# Side-chain choices in a minibinder against ribosomal protein uL5

The starting design was a 72-residue minibinder that rested two helices against the large ribosomal subunit protein uL5 of Ehrlichia ruminantium. All structures and binding outcomes described here were estimated computationally, and none was measured.

Target sequence: MLKDLYKTQIVPSLQNKLGYSNVMQVPKIVKVCLNMGLGIRGSDSKVMNSCVRDLALIAGQKPVATSVKKSIAGFKIRKGFPIGCKVTLRNNKMYEFLERLIYVVLPREQDFKGLSINQFDGCGNISIGIKEHISFLEVDYDKIDKILGLDINIVTNAVNNKDAKLLLMEFGLPFIN

Starting binder: SEEERRQEDMRAFIILVRYLLNYMQEQKRKGIPISEEDRRDLTRMLDIFEEADREDNDPEGLELVRQMRALL

Co-folded model of the target and the binder:
Amino acid sequence: MLKDLYKTQIVPSLQNKLGYSNVMQVPKIVKVCLNMGLGIRGSDSKVMNSCVRDLALIAGQKPVATSVKKSIAGFKIRKGFPIGCKVTLRNNKMYEFLERLIYVVLPREQDFKGLSINQFDGCGNISIGIKEHISFLEVDYDKIDKILGLDINIVTNAVNNKDAKLLLMEFGLPFIN
Amino acid sequence: SEEERRQEDMRAFIILVRYLLNYMQEQKRKGIPISEEDRRDLTRMLDIFEEADREDNDPEGLELVRQMRALL
Repeated sequence: MLKDLYKTQIVPSLQNKLGYSNVMQVPKIVKVCLNMGLGIRGSDSKVMNSCVRDLALIAGQKPVATSVKKSIAGFKIRKGFPIGCKVTLRNNKMYEFLERLIYVVLPREQDFKGLSINQFDGCGNISIGIKEHISFLEVDYDKIDKILGLDINIVTNAVNNKDAKLLLMEFGLPFIN
Repeated sequence: SEEERRQEDMRAFIILVRYLLNYMQEQKRKGIPISEEDRRDLTRMLDIFEEADREDNDPEGLELVRQMRALL
């Protein structure tokens, strides 16, 4: 279990590598945000329903709608109309998802060569795009014509990208270079 | 605030569930059967929704889950 691995092995390793005198200073993963953006395709009830079902099965948690906060000129989509769905994972469900991501999904991703430091936002958070959500075993098989993308944002409390990279490497996330 | 975020999330969930319920009702009205695999996936999804709705004390969510189960 990644949760136990963090407490018993990763915290001591990072404390040593980062030179922290207090274990409470060691960075941790705060949450993982999953998002499936459909845009105009969200008006298709079949696509939207597949999005909701698949994200709920992948996350093991109920999703919520994402909607446009501002009307943009030229778009026919207005207030309260869903353009996708998202879920925020914390604690046990977060670690369970990370285990599937690291050990199952990423090794099966055809174009994945490792994470780049450029995917960090400068504040210790990293974004990972999965082009085909069927890479998750929870999503099945005979609906090949419904390829949906999944955006994964891993939020940490690390103070910079260097510390966040070391944290994620300790969890087993591969990096280029 | 956390309570405002919780209420917003509950409403955003209801939007999704109403979309799904309307789709399921339309499929039944058209006589389109639900495959056994889709029935299993939907049942798992509804189990997830029901657990979350009980934790959130969301009676509207629980009622919508009940209506969707009746269509399976």

The binder's first helix lay along the target strand containing Val64 and Ala65 and reached the target helix around Asn49. Its second helix covered target Arg53, Leu57 and the loop from Gly60 to Pro63. Binder Asp53 and Asp56 formed salt bridges with target Lys62, and binder Asp38 paired with target Arg53 and Lys143.

Each round was compared with the baseline, meaning the best design up to that point.

## The target strand and the surface around Leu57

Round 1 changed binder Ala12 to Gln and Phe13 to His, and predicted affinity increased greatly. Gln12 kept the backbone hydrogen bond to target Ala65 and the contact with Val64, though it no longer packed against Ala65. His13 lay against target Lys62 as the phenylalanine had, and added a hydrogen bond to the backbone of Pro63.

Elsewhere, binder Glu37 reached target Lys143 and binder Ile48 reached Leu57, while binder Ile15 left target Pro82 and binder Leu20 lost its backbone hydrogen bond to Asn49. Histidine offers a flat ring with polar nitrogens, which plausibly suited the exposed target backbone, but this round alone could not apportion the credit. Both substitutions entered the baseline.

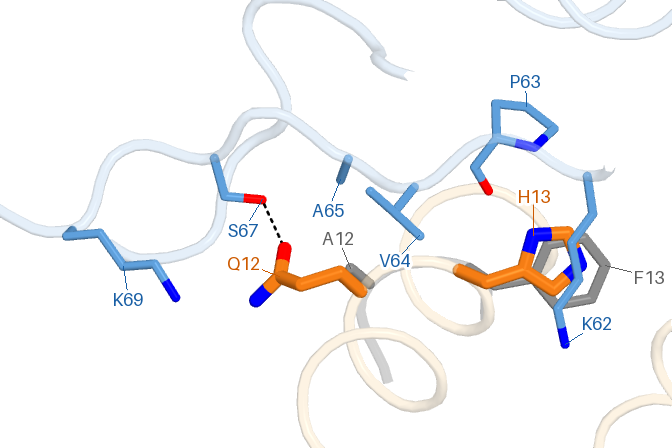
Binder Ala12 to Gln and Phe13 to His beside target Lys62, Pro63, Val64 and Ala65, with old side chains in gray, new ones in orange and target residues in blue. These views use one predicted model apiece and draw its polar contacts as dashes; the discussion ignores those that don't recur across predictions.

In round 2, binder Asp41 to Leu had a positive predicted effect. The aspartate had touched target Leu57, and the leucine touched both Leu57 and Arg53. A nonpolar side chain probably made a better neighbour for Leu57 and the aliphatic stem of Arg53 than a carboxylate, which is costly to shield from water. Leu41 was carried forward.

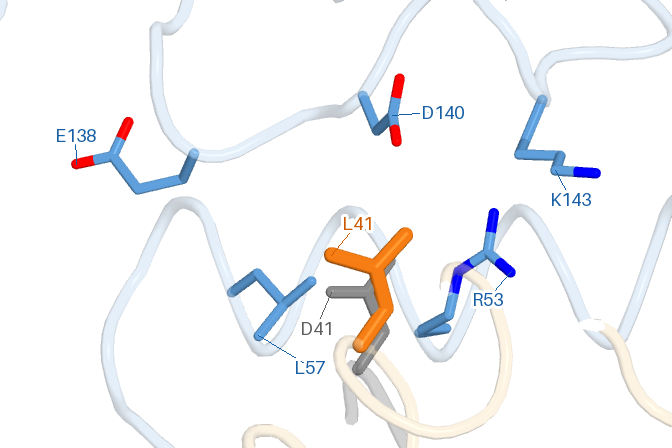
Binder Asp41 to Leu, with target Arg53, Leu57, Glu138, Asp140 and Lys143.

Round 3 combined binder Tyr23 to Ile with Glu37 to Lys, and the variant was predicted to bind more weakly. Ile23 retained contact with target Ser45 and Asn49 but lost Lys46, and binder Tyr19 lost its hydrogen bond and packing with Ser45. Glu37 had sat near the like-charged target Asp140, whereas Lys37 formed salt bridges with Asp142 and Asp145 and gave up the Lys143 contact.

The charge reversal looked favorable, so the losses around the tyrosines may have outweighed it, although neither substitution was tested alone. Neither was kept.

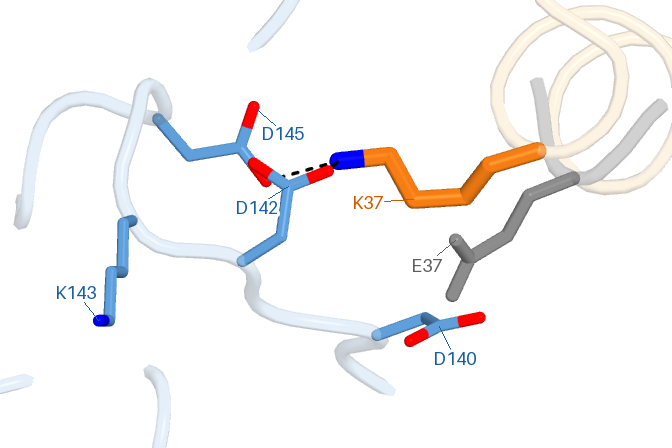
Binder Glu37 to Lys among target Asp140, Asp142, Lys143 and Asp145.

Round 4 reverted binder His13 to Phe, and predicted affinity decreased sharply. The ring still lay against target Lys62, but the hydrogen bond to the Pro63 backbone disappeared. A new hydrogen bond from binder Arg44 to the backbone of target Glu138 did not make up for it. Because Gln12 stayed in place, this comparison isolated position 13 and suggested that histidine's polar nitrogen mattered a great deal. His13 remained.

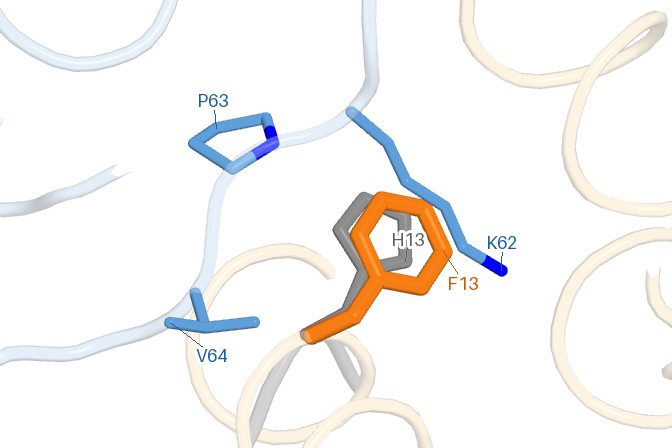
Binder His13 to Phe next to target Lys62, Pro63 and Val64.

## Around target Asn49, Lys62 and Pro82

With binder Leu20 to Thr, the round 5 design was predicted to bind much more weakly. Leucine had covered target Asn49 and Val52. Threonine hydrogen bonded to Asn49 but lost that packing, and binder Tyr19 lost its hydrogen bond to target Ser45. The new polar contact was apparently a poor trade for nonpolar coverage, so the baseline kept Leu20.

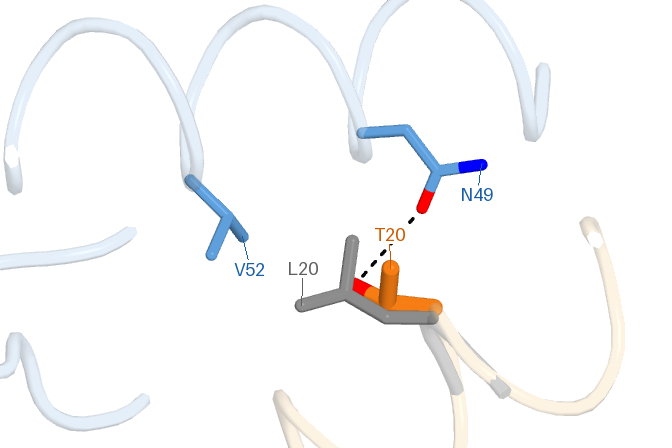
Binder Leu20 to Thr facing target Asn49 and Val52.

Round 6 changed binder Ala52 to Gly, and the design was predicted to bind more tightly. Alanine had rested against target Lys62, which glycine hardly reached. Binder Tyr19 gained contact with target Phe81, while binder Phe49 lost contact with target Ala56.

Glycine usually destabilizes a helix, and these contacts did not clearly explain the gain. One possibility was that removing the methyl group let the binder settle more comfortably against the Lys62 loop. Gly52 joined the baseline.

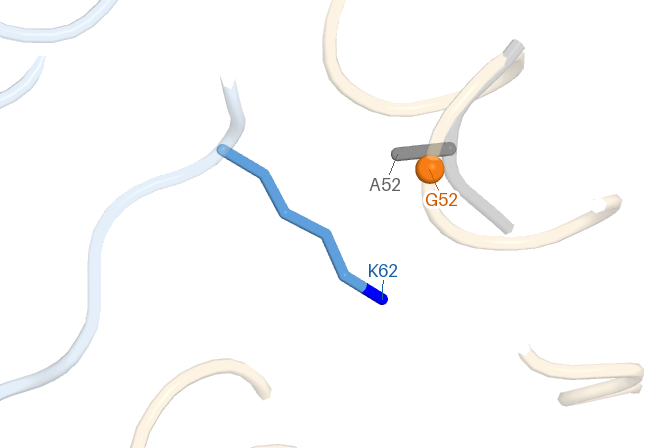
Binder Ala52 to Gly beside target Lys62.

In round 7, binder Tyr19 to Ile left predicted affinity about the same. Isoleucine kept the contact with target Pro82 and lost Phe81, while binder Ile15 picked up Pro82 and binder Glu37 touched target Lys143. The aromatic ring seemed dispensable, perhaps because a neighbour could share the job of covering the proline. Tyr19 was retained.

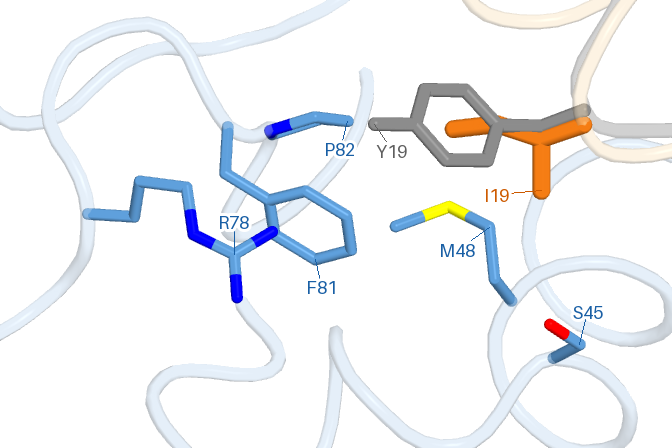
Binder Tyr19 to Ile, with target Ser45, Met48, Arg78, Phe81 and Pro82.

Round 8 tried binder Glu51 to Trp, with an essentially neutral predicted effect. Both side chains only grazed target Lys93. A large hydrophobic ring needs a surface to lie against, and this position apparently offered little. The baseline was unchanged.

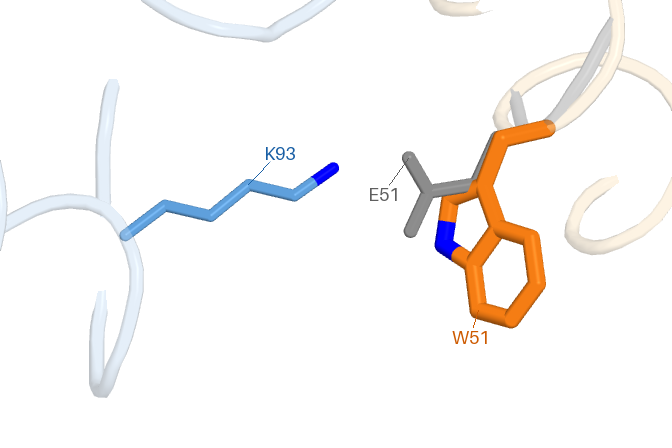
Binder Glu51 to Trp near target Lys93.

## The surface between the target helix and strand

Binder Ile48 to His, in round 9, had a strongly negative predicted effect. Isoleucine had fitted against target Leu57, Gly60 and Gln61, where the helix runs into the loop. The histidine variant could not be placed reliably on the target, so its contacts were unknown. A flat, polar ring may have been a poor match for a site occupied by a branched hydrocarbon. Ile48 stayed.

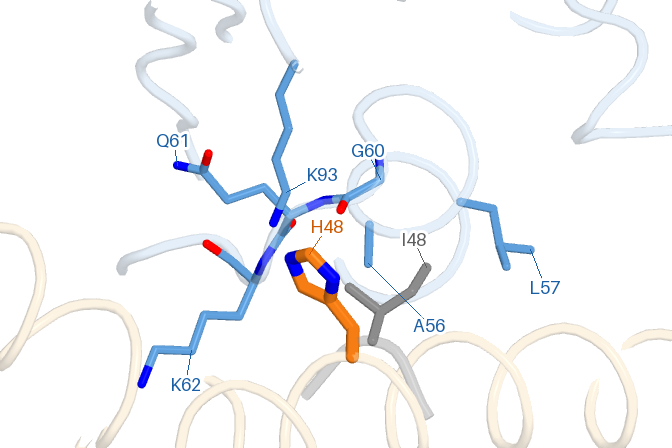
Binder Ile48 to His, with the variant laid onto the earlier design's pose, near target Leu57, Gly60 and Gln61.

Round 10 changed binder Leu16 to Ser, and predicted affinity fell steeply. Leucine had spanned target Val52, Pro63, Val64 and Ala65, bridging helix and strand. Serine packed only against Val52, although it hydrogen bonded to the Ala65 backbone. Binder Tyr19 also lost target Phe81 and binder Leu20 lost Val52, while binder Phe49 regained Ala56.

As at position 20, a small polar residue seemed unable to replace hydrophobic bulk even when it found a hydrogen bond. Leu16 was kept.

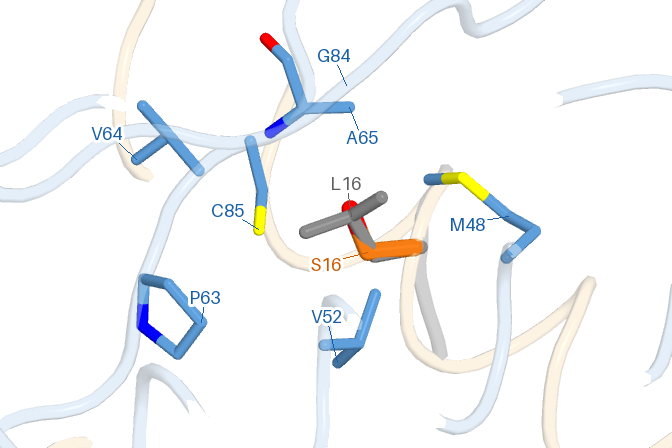
Binder Leu16 to Ser amid target Val52, Pro63, Val64, Ala65 and Cys85.

## Near target Val64 and Arg53

Round 11 paired binder Asp9 to Met with Asp38 to Asn, and predicted binding hardly changed. Met9 touched target Val64, as the aspartate had. Asn38 replaced the salt bridges to target Arg53 and Lys143 with a hydrogen bond to Arg53. Either those salt bridges contributed little or the methionine offset their loss, and the pair could not distinguish these readings. Neither substitution was adopted.

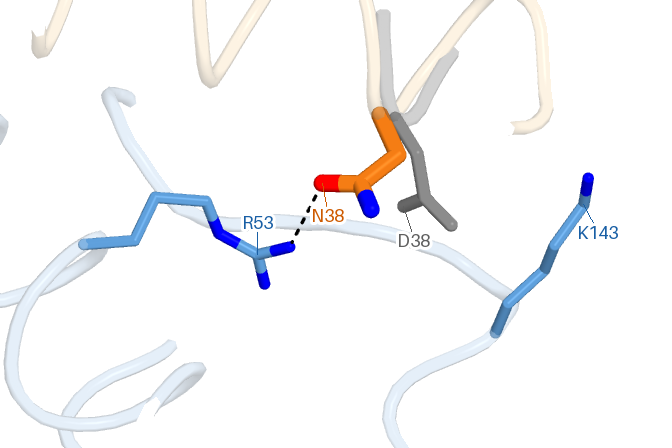
Binder Asp38 to Asn, with target Arg53 and Lys143.

In round 12, binder Gln12 to Arg was predicted to bind about as tightly as the baseline. Arginine preserved the contact with target Val64 and the backbone hydrogen bond to Ala65, while bringing its positive charge near target Lys86. A bond between backbones does not require a particular side chain, which may explain the tolerance. Gln12 remained.

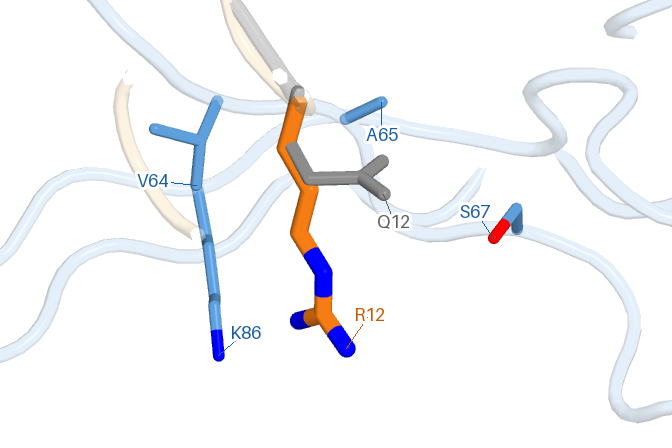
Binder Gln12 to Arg alongside target Val64, Ala65, Ser67 and Lys86.

Round 13 changed binder Met45 to Tyr, producing a large decrease in predicted affinity. Methionine had lain against target Arg53, and no dependable binding arrangement emerged with tyrosine. A slender, flexible chain could plausibly fit where a rigid ring could not, though no specific clash was established. The baseline kept Met45.

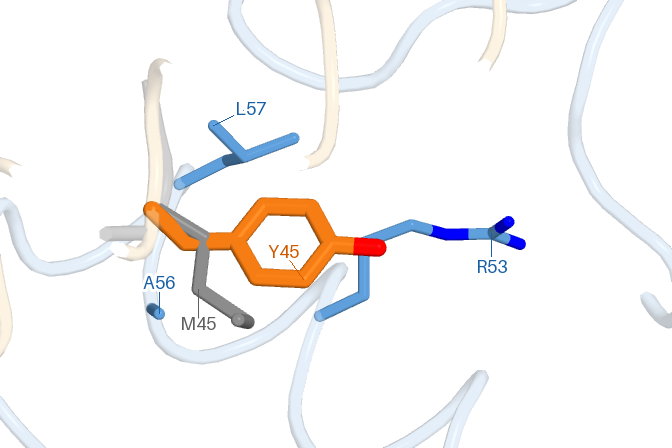
Binder Met45 to Tyr near target Arg53, Ala56 and Leu57.

## The target loops at Lys62 and Pro82

Round 14 combined binder Arg5 to Tyr with Gly52 to Glu, and the predicted effect was strongly negative. Arg5 had made no consistent target contact, and Gly52 had only skimmed target Lys62. The variant's position on the target was uncertain. Glutamate might look like a natural partner for that lysine, but it may have lacked room, and a contribution from Tyr5 could not be excluded. Both were dropped.

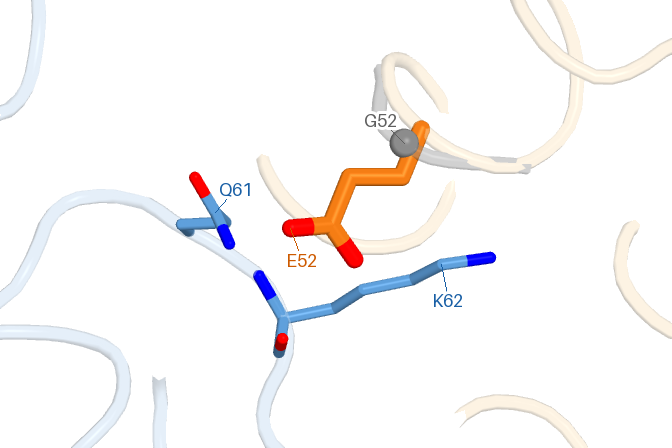
Binder Gly52 to Glu, with the variant laid onto the earlier design's pose, beside target Gln61 and Lys62.

Round 15 tested binder Gly52 to Trp alone, and the variant was predicted to bind far more weakly. With a bulky ring replacing the glycine beside target Lys62, the complex could not be modelled with confidence. Glycine had ranked above alanine, and both variants with larger residues here fared badly, a pattern consistent with very limited space against the loop. Gly52 stayed.

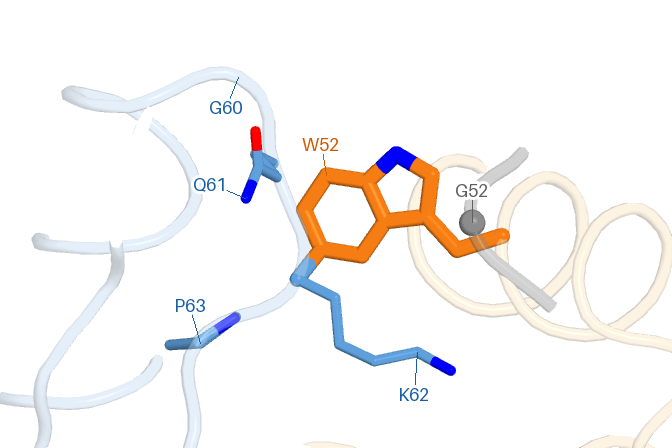
Binder Gly52 to Trp, with target Gly60, Gln61, Lys62 and Pro63.

In round 16, binder Phe49 to Trp decreased predicted affinity. Tryptophan kept the contacts with target Lys62 and Pro63 and added Val52, but binder Tyr23 lost its contact with target Lys46. The larger ring may have nudged the first helix, gaining local contact at the expense of overall fit. Phe49 was retained.

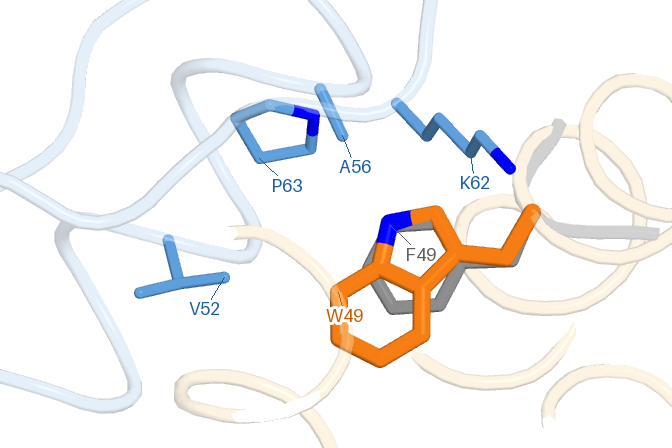
Binder Phe49 to Trp among target Val52, Ala56, Lys62 and Pro63.

Binder Tyr19 to Phe, in round 17, made no appreciable difference to predicted affinity. Phenylalanine lay against target Phe81 and Pro82 just as tyrosine had. Together with the isoleucine variant, this suggested that a sizeable nonpolar group was enough and that the hydroxyl added little. The baseline kept Tyr19.

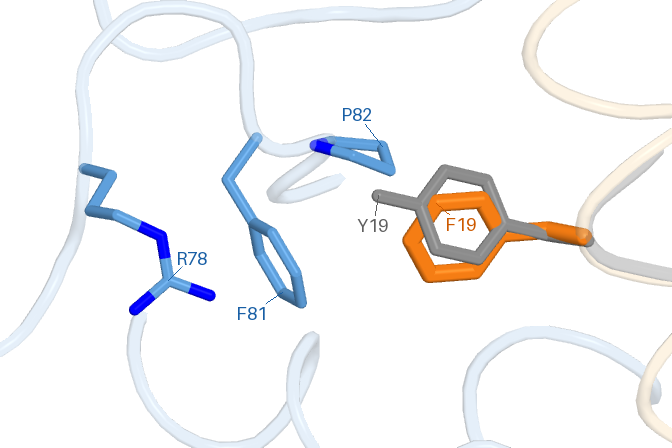
Binder Tyr19 to Phe beside target Arg78, Phe81 and Pro82.

Round 18 changed binder Ile48 to Met, and the design was predicted to bind much more weakly. Methionine still touched target Leu57, Gly60 and Gln61 and also reached Ala56, while binder Leu42 lost contact with target Arg53. These modest changes did not account for so large a drop. Since histidine had also done poorly, the site may have depended on isoleucine's compact, branched shape as well as its hydrophobicity. The substitution was not kept.

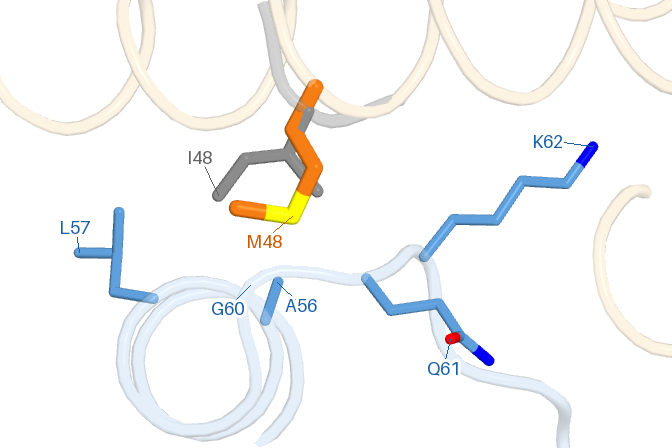
Binder Ile48 to Met, with target Ala56, Leu57, Gly60, Gln61 and Lys62.

## The interface as a whole

The best design was the baseline set in round 6, carrying Ala12 to Gln, Phe13 to His, Asp41 to Leu and Ala52 to Gly. It was predicted to bind far more tightly than the starting design, and its interface was modelled with confidence.

Final binder: SEEERRQEDMRQHIILVRYLLNYMQEQKRKGIPISEEDRRLLTRMLDIFEEGDREDNDPEGLELVRQMRALL

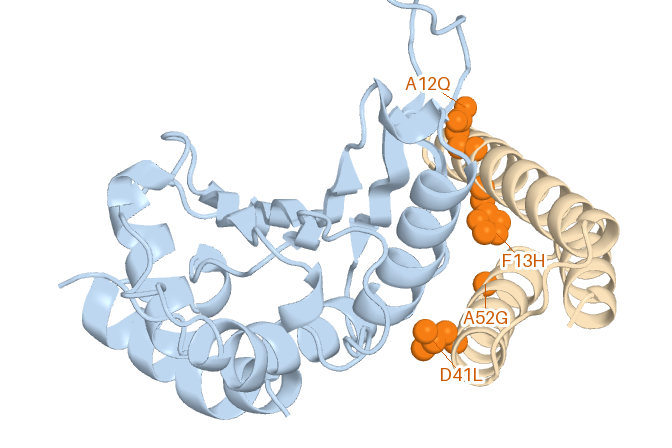
The whole final complex, with the target in pale blue, the binder in pale orange and side chains that differ from the start as orange spheres.

On the binder's first helix, the predictions favored histidine at 13, hydrogen bonded to the backbone of target Pro63, and leucines at 16 and 20 covering the surface around target Val52. On the second helix, they favored leucine at 41 against target Arg53 and Leu57, flexible methionine at 45, branched isoleucine at 48, phenylalanine over tryptophan at 49, and glycine at 52. Binder Asp53 and Asp56 kept their salt bridges to target Lys62, but their importance was not tested. Binder positions 12, 19 and 51 tolerated the alternatives tried, as did 9 and 38 when changed together.

The choices to avoid, according to the predictions, were small polar residues at binder positions 16 and 20, phenylalanine at 13, extra bulk at 45, 49 or 52, a differently shaped side chain at 48, and the combination of Ile23 with Lys37. Overall, they favored closely fitting nonpolar side chains, with a hydrogen bond added where it did not sacrifice packing.